Designing a minibinder against S100 calcium binding protein P

The target was S100 calcium binding protein P from Sciuridae.

Target sequence: MTELETAMGLIIDVFARYSGGEGSRQTLTKAELKQLMEKELPGFLQSGRDKDAVGRLLKDLDANGDAEVDFSEFIVFVAALTSACHKYFAQTASK

Starting binder sequence: SPSSSKKKFMVLILSEYAEILARMLEAKYPGNPEAEEIIRELRKASSKEELRKAIEKGIKKGLLSPKYKILFVMLEYLAQ

Predicted structure:
């Protein structure tokens, strides 16, 4: 198994871990996605976050209803983050 | 400063998100004038508010799933 195949499997496994426990559930709720981000992406969460701003974003998140995120939509989220990281590292590595 | 680097990284995340959405619309709705309008707005957005409005407009027109607004809010949360 190649490194890329392993990485793809890890992304799939992380999604499955947070997507509603046992059974055939194939989506993340807003709470599950927040939990995934906090546990799996701690490097993106800045220390000393503004509590008022965090409170407002959590309110906005609750107000967006019961819509859930499927794997294809989660991949858009991962792609945005990965692409941003790649560009950031390219800027710092070229020095 | 750390605050300046954080703002630059957040801008980069949101611009990548906007471009991915624009490319999805191009692939799904080739030649559609309403989609072309949303694509232009996504690519021209220069603030969080402009991007939010473009996403909401795409949702209202039935071109974007409402879930892409949820993901936008989550990306904003990461940047806080």
């Amino acid at each position: 198994m190649t490194e890329l195949e392993t990485a793809m499997g890890l992304i799939i496994d992380v999604f499955a871990r947070y997507s509603g426990g046992e059974g055939s559930r194939q989506t993340l709720t807003k709470a599950e996605l927040k939990q995934l981000m906090e546990k799996e992406l701690p490097g993106f969460l800045q220390s000393g976050r503004d509590k008022d701003a965090v409170g407002r974003l959590l309110k906005d998140l609750d107000a967006n209803g019961d819509a859930e995120v499927d794997f294809s939509e989660f991949i858009v989220f991962v792609a945005a983050l990965t692409s941003a990281c790649h560009k950031y590292f390219a800027q710092t590595a070229s020095k | 400063s750390p605050s300046s680097s954080k703002k630059k990284f957040m801008v980069l995340i949101l611009s990548e998100y906007a471009e991915i959405l624009a490319r999805m619309l191009e692939a799904k709705y080739p030649g559609n004038p309403e989609a072309e309008e949303i694509i232009r707005e996504l690519r021209k957005a220069s603030s969080k508010e402009e991007l939010r409005k473009a996403i909401e407009k795409g949702i209202k027109k039935g071109l974007l799933s409402p879930k892409y607004k949820i993901l936008f809010v989550m990306l904003e949360y990461l940047a806080q």

All structures and binding outcomes described here were computed, not measured.

Step 1. F9M+L71I, made in the starting binder, was favored by the calculation. In helix 1, F9 had rested against the target's F44, A84, C85 and Y88, and the slimmer methionine kept A84 and Y88 in this model. In helix 4, L71 had reached the target's V69, E73 and F77, whereas isoleucine met only F77. Nearby, the binder's M74 picked up target L58 and F77, and its L75 picked up A80. Both changed sites stayed hydrophobic, so the benefit may have come from the neighbors settling differently, though neither change was tested alone. This design became the template.

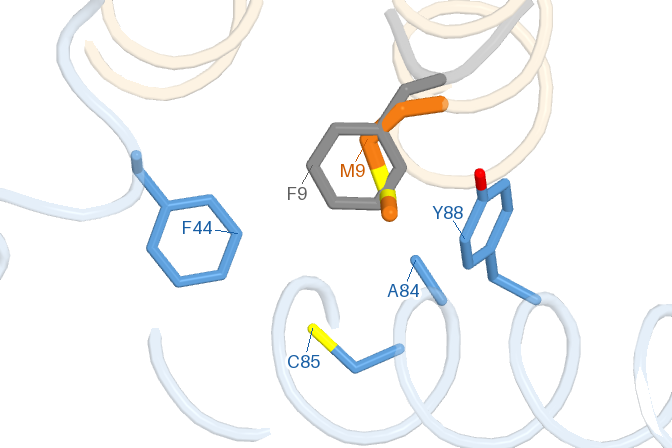
F9M beside target F44, A84, C85 and Y88, with the old side chain in gray, the new one in orange and target residues in blue. Each close-up shows one of several predicted models, with close polar atoms joined by dashes; the text follows the consensus of the predictions, so the two can differ.

Step 2. S5A+K69R+I70L gave a large predicted gain. Binder position 5 only grazed the target's Y88, as either serine or alanine. In helix 4, K69 had lain against target L61, but arginine found no lasting partner, and leucine at 70 kept target K30 and A67 while exchanging L61 for V69. Elsewhere, the binder's M74 shifted from L58 and F77 to L61, its Y77 and Q80 gained L58 and L57 respectively, and its K6 left Q46. These rearrangements hardly explained so big an effect, although alanine and leucine generally suit a helix better than the residues they replaced. All three changes were carried into the new template.

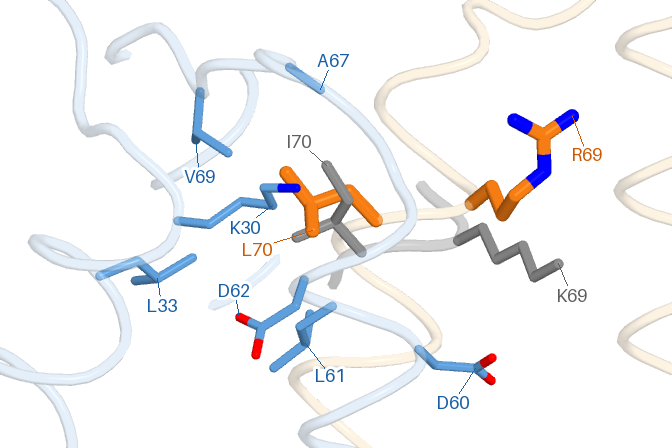
I70L and K69R, with target K30, L33, D60, L61, D62, A67 and V69.

Step 3. With K67L+L78F, the modelled interaction got much weaker, and no reliable complex emerged. The binder's K67 had formed a salt bridge with target E73 and a hydrogen bond to the backbone of E68, neither of which a leucine side chain can make. Its L78, at the far end of helix 4, had sat among the target's M37, L41, F44, L45 and L81, where a rigid ring might fit poorly. Either change could have been responsible, and both were dropped.

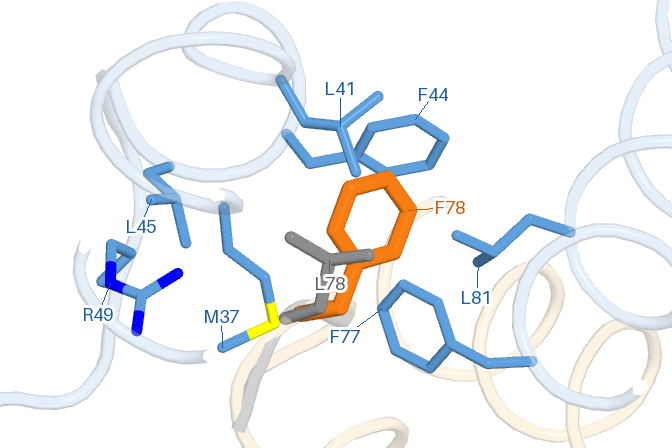
L78F laid onto the template's pose, with target M37, L41, F44, L45, R49, F77 and L81.

Step 4. A5Q+Q80I was predicted to bind more weakly than the template. Glutamine at binder position 5 reached far enough to lean on the target's Y88. At the binder's C-terminus, isoleucine kept target V54 and L57, gave up A53 and made a backbone hydrogen bond to R49. The binder's Y77 and L78 also added contacts, with L45 and F77 respectively. On contacts alone this looked like a reasonable exchange, and the cause of the loss was unclear. The template was kept.

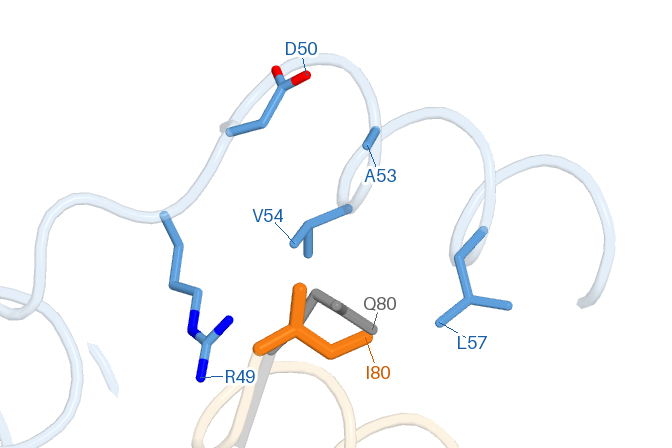
Q80I, with target R49, D50, A53, V54 and L57.

Step 5. Computed binding fell sharply with M9I+E16D+L75F, which left the binder without a dependable placement. In the current template, M9 touched the target's F44 and C85 as well as A84 and Y88. The binder's E16 hydrogen-bonded to target S83 and paired with K87, and its L75 lay against F77, A80 and L81. Aspartate keeps the charge but shortens the reach, isoleucine branches close to the backbone, and phenylalanine needs more room than leucine. Any of these could have disturbed the fit, and none was retained.

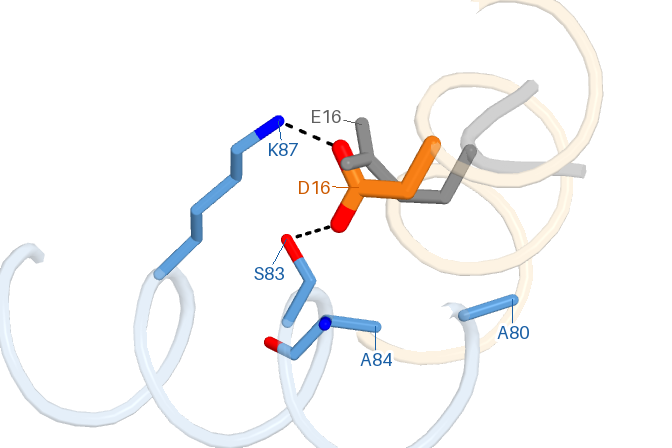
E16D, with target A80, S83, A84 and K87.

Step 6. E16A on its own produced a predicted loss. Removing this helix 1 carboxylate eliminated the hydrogen bond to the target's S83 and the salt bridge with K87, along with the side chain's packing against those residues and A84. Alanine touched only target A80, and a new contact between binder L78 and target F77 did not make up the difference. The complex still formed in the model, which suggested that the polar pairing helped without being indispensable. Glutamate stayed.

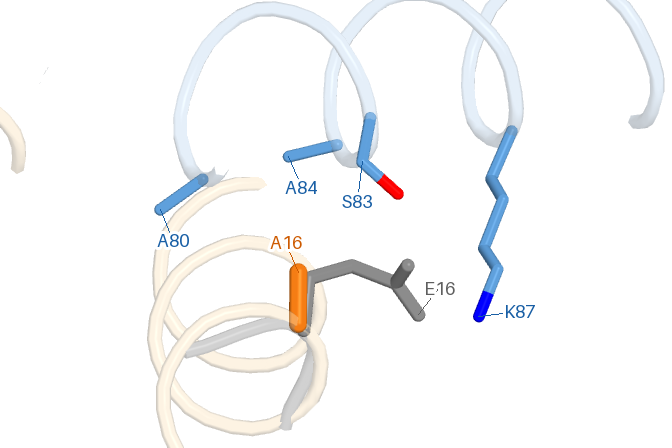
E16A, with target A80, S83, A84 and K87.

Step 7. Y17W was strongly disfavored by the calculation. The tyrosine, in the binder's helix 1, had covered the target's V76 and A80, and with tryptophan there was no trustworthy pose to inspect. Small side chains like these let a partner helix approach closely, so the broader indole may have had too little room. Being aromatic was evidently not enough, and the change was discarded.

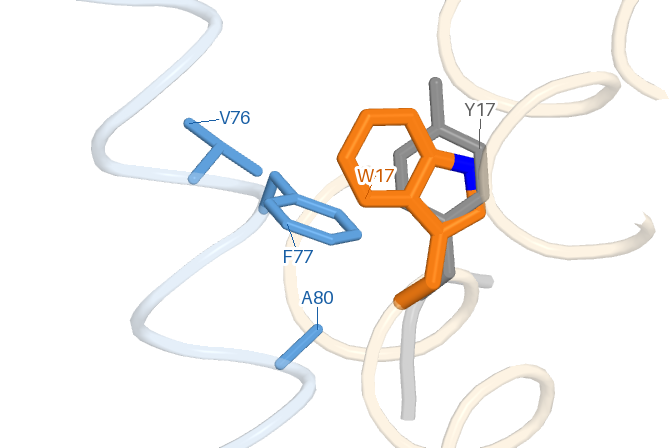
Y17W, with target V76, F77 and A80.

Step 8. The modelled interaction got weaker with L78Y. The binder's tyrosine kept the target's L41 and L81 and reached G43, but lost M37, F44 and L45. Its neighbor Y77 also let go of target K34 and L58, while binder R69 gained a hydrogen bond to N64 and M74 gained contact with F77. A long, flat side chain with a polar tip probably could not nestle into this hydrophobic pocket as leucine had. That reading also fitted the phenylalanine tried in step 3. L78 remained in the template.

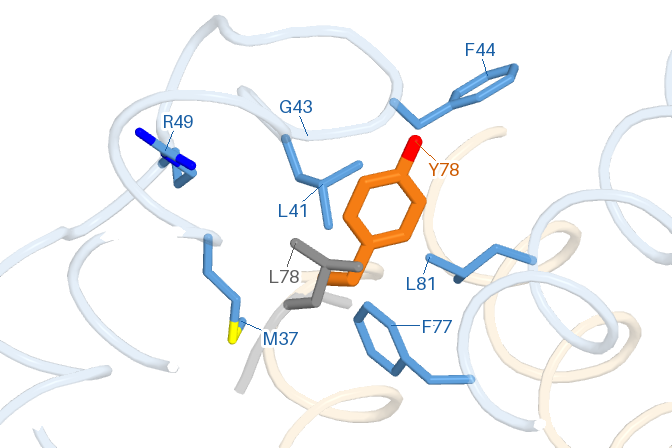
L78Y, with target M37, L41, G43, F44, R49, F77 and L81.

Step 9. I20V+S65A brought a large predicted loss, with no convincing arrangement of the two chains. I20, in the binder's helix 1, had rested on the target's A79 and A80, and valine may have been too short to reach these small residues. S65, in the binder loop before helix 4, had only brushed target E73, but a serine in that place can cap a helix, which alanine cannot do. The two effects could not be separated, and both changes were set aside.

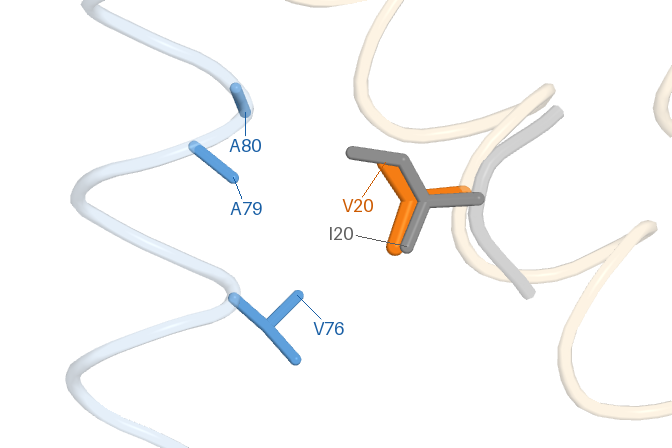
I20V, with target V76, A79 and A80.

Step 10. A5M+I13V was predicted to bind much more weakly. Methionine at binder position 5 settled on the target's Y88, and valine at 13 touched the same L81 and A84 as isoleucine had. The binder's L70 and L78 gained target L61 and F77 respectively, while its Y77 lost L58. So similar a pattern did not explain the drop. Valine may have filled its space less completely, but this was also the second losing design with a longer residue at 5. The template stood.

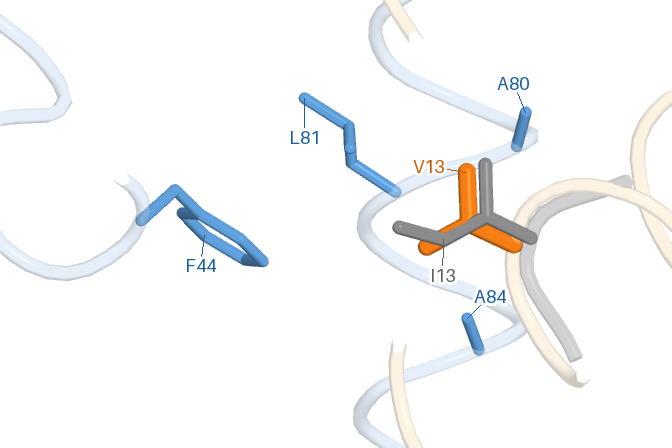
I13V, with target F44, A80, L81 and A84.

Step 11. Computed binding went down steeply with M24F. The methionine, at the edge of the helix 1 contact surface, had only skimmed the target's V76, and phenylalanine made no persistent contact at all. Helix 4 contacts shifted too: binder L70 traded target A67 for L61, M74 lost L61, Y77 traded L58 for L45, and R69 hydrogen-bonded to N64. The ring may therefore have acted indirectly, by altering how the binder's helices sat together. Methionine was kept.

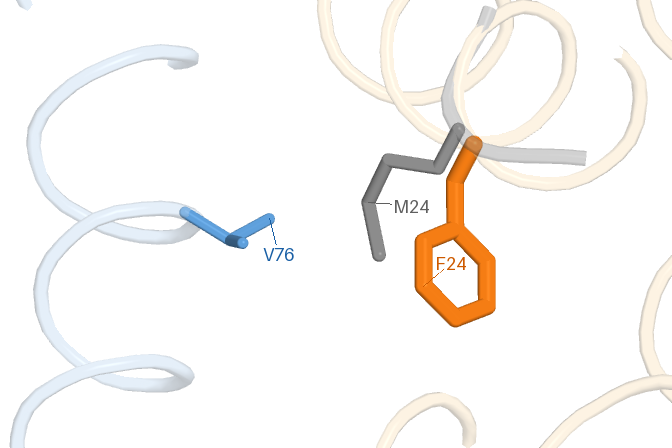
M24F, with target V76.

Step 12. Y77M made the modelled interaction far weaker. In helix 4 of the binder, tyrosine had lain against the target's K34, M37, V54 and L58, hydrogen-bonding to E38 and, through the backbone, to R49. Methionine preserved much of the hydrophobic contact and added L57, but lost K34 and both hydrogen bonds. Binder L70 and L78 again picked up L61 and F77, without rescuing the design. The site seemed to suit a ring that could cover nonpolar surface while presenting a hydroxyl to an acidic partner, and tyrosine stayed.

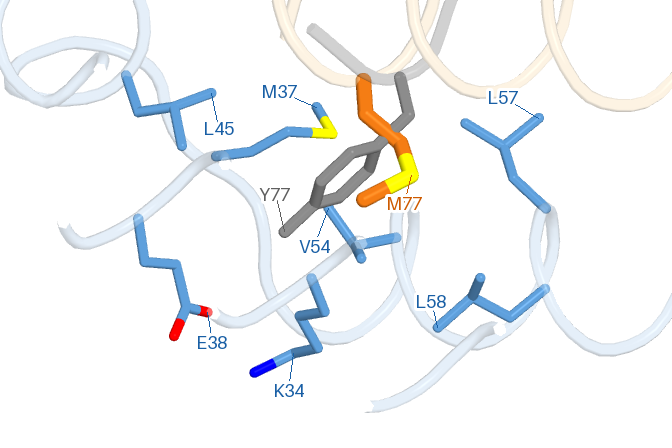
Y77M, with target K34, M37, E38, L45, V54, L57 and L58.

Step 13. The calculation heavily disfavored L12N+Y17I and could not place the binder with any certainty. In helix 1, L12 had lain across the target's A84, K87 and Y88, a surface that the shorter, polar asparagine would be expected to cover poorly. Isoleucine at 17 removed the ring that had rested on target V76 and A80. Together with step 7, this was consistent with a preference for tyrosine's shape, though L12N might have accounted for the loss by itself. Neither change was carried forward.

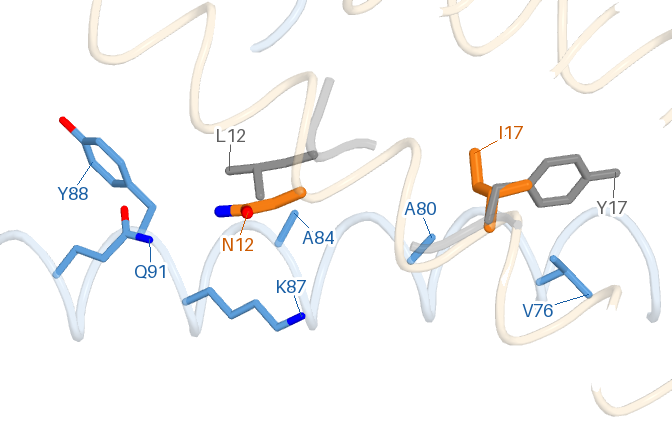
L12N and Y17I, with target V76, A80, A84, K87, Y88 and Q91.

Step 14. M9W+I71V led to a large predicted loss. The binder's tryptophan met the same target residues as methionine, namely F44, A84, C85 and Y88, and valine kept the E73 and F77 contacts that I71 made in this template. The differences lay elsewhere. Binder K8 left target Y88, K67 lost its salt bridge with E73, L70 moved from K30 to L61, and Y77 added L45 and L57. A bulkier residue at 9 and a smaller one at 71 may have shifted the binder enough to break the ion pair. The template was unchanged.

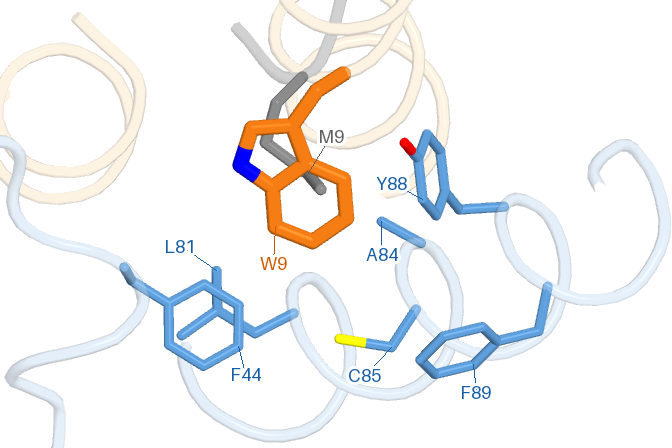
M9W, with target F44, L81, A84, C85, Y88 and F89.

Step 15. Y77S+L78A+Q80R was predicted to bind far more weakly and yielded no credible complex. Serine and alanine stripped the end of the binder's helix 4 of the side chains that had reached the target's E38 and filled the pocket around M37, F44 and L81. Arginine also put a positive charge where Q80 had rested on target A53, V54 and L57. Steps 8 and 12 made the two truncations plausible causes, but the arginine's share was unknown. All three were dropped.

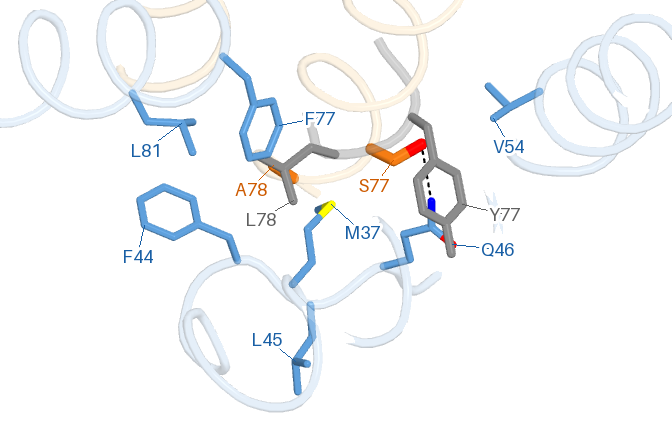
Y77S and L78A, with target M37, F44, L45, Q46, V54, F77 and L81.

Step 16. With E16L, computed binding dropped a long way and no well-defined pose remained. Like alanine in step 6, leucine in the binder could neither hydrogen-bond to the target's S83 nor pair with K87, yet it fared worse. Missing polar bonds were thus probably only part of the cost, and a bulky nonpolar group may also have crowded these polar partners. The template kept E16.

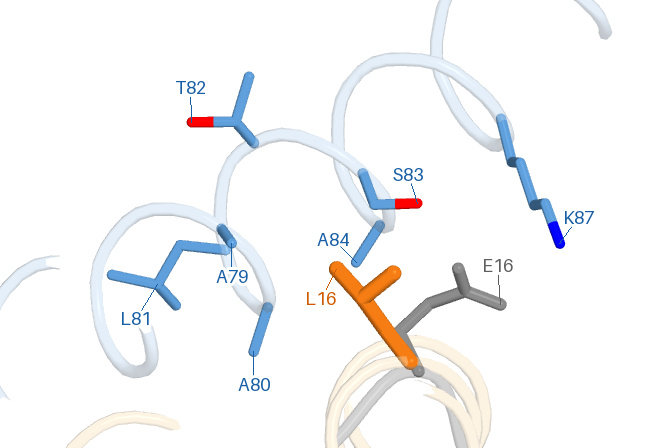
E16L laid onto the template's pose, with target A79, A80, L81, T82, S83, A84 and K87.

Step 17. E76Q gave a predicted gain. This residue in the binder's helix 4 lay against the target's L57 both before and after the change, and the only new contact was between binder V73 and target D60. Glutamine has nearly the shape of glutamate without the charge, so it may have sat more easily beside a leucine and eased repulsion from the acidic D60. The change was kept.

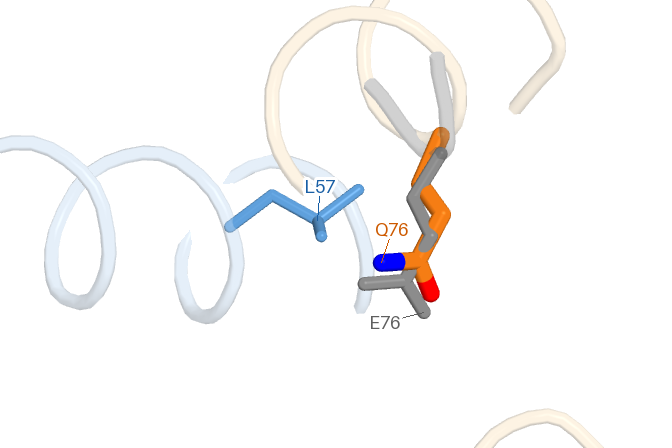
E76Q, with target L57.

The design from step 17 was the best overall. It carried S5A+F9M+K69R+I70L+L71I+E76Q and was predicted to bind much more tightly than the starting binder, with a confidently modelled interface.

Final binder sequence: SPSSAKKKMMVLILSEYAEILARMLEAKYPGNPEAEEIIRELRKASSKEELRKAIEKGIKKGLLSPKYRLIFVMLQYLAQ

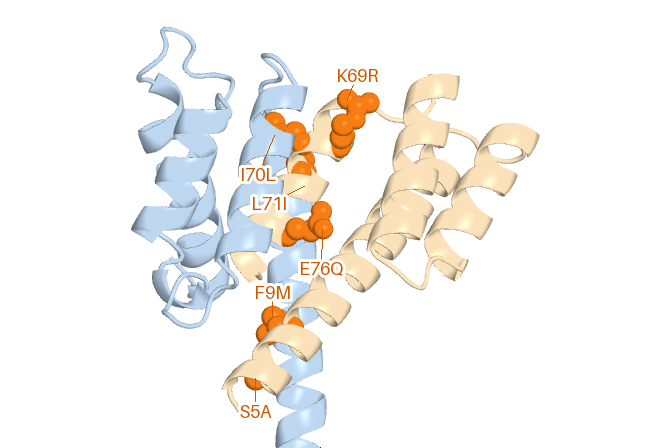
The final complex, with the target in pale blue, the binder in pale orange and the side chains that differ from the start as orange spheres.

Overall, the predictions favored two helices presenting closely fitted hydrophobic side chains, supported by a few polar anchors. In binder helix 1, M9, L12 and I13 covered the target's surface from L81 to Y88, while Y17 and I20 covered V76, A79 and A80. Position 16 did best as glutamate, which reached target S83 and K87. In helix 4, the aliphatic L70, I71, M74 and L75 spanned the surface including target K30, M37, L61, F77 and L81. The calculation preferred tyrosine at binder position 77 for its packing and its bond to target E38, leucine at 78 for the hydrophobic pocket, and neutral glutamine at 76 beside target L57. Binder K67, paired with target E73, also appeared worth keeping, though it was never changed alone.

The clearest things to avoid, according to these predictions, were larger rings at binder positions 17, 24 and 78, and nonpolar replacements for E16 or Y77. Designs with shorter side chains at 13, 20 or 71, tryptophan at 9, or a long residue at 5 also lost ground, but always in combination with other changes.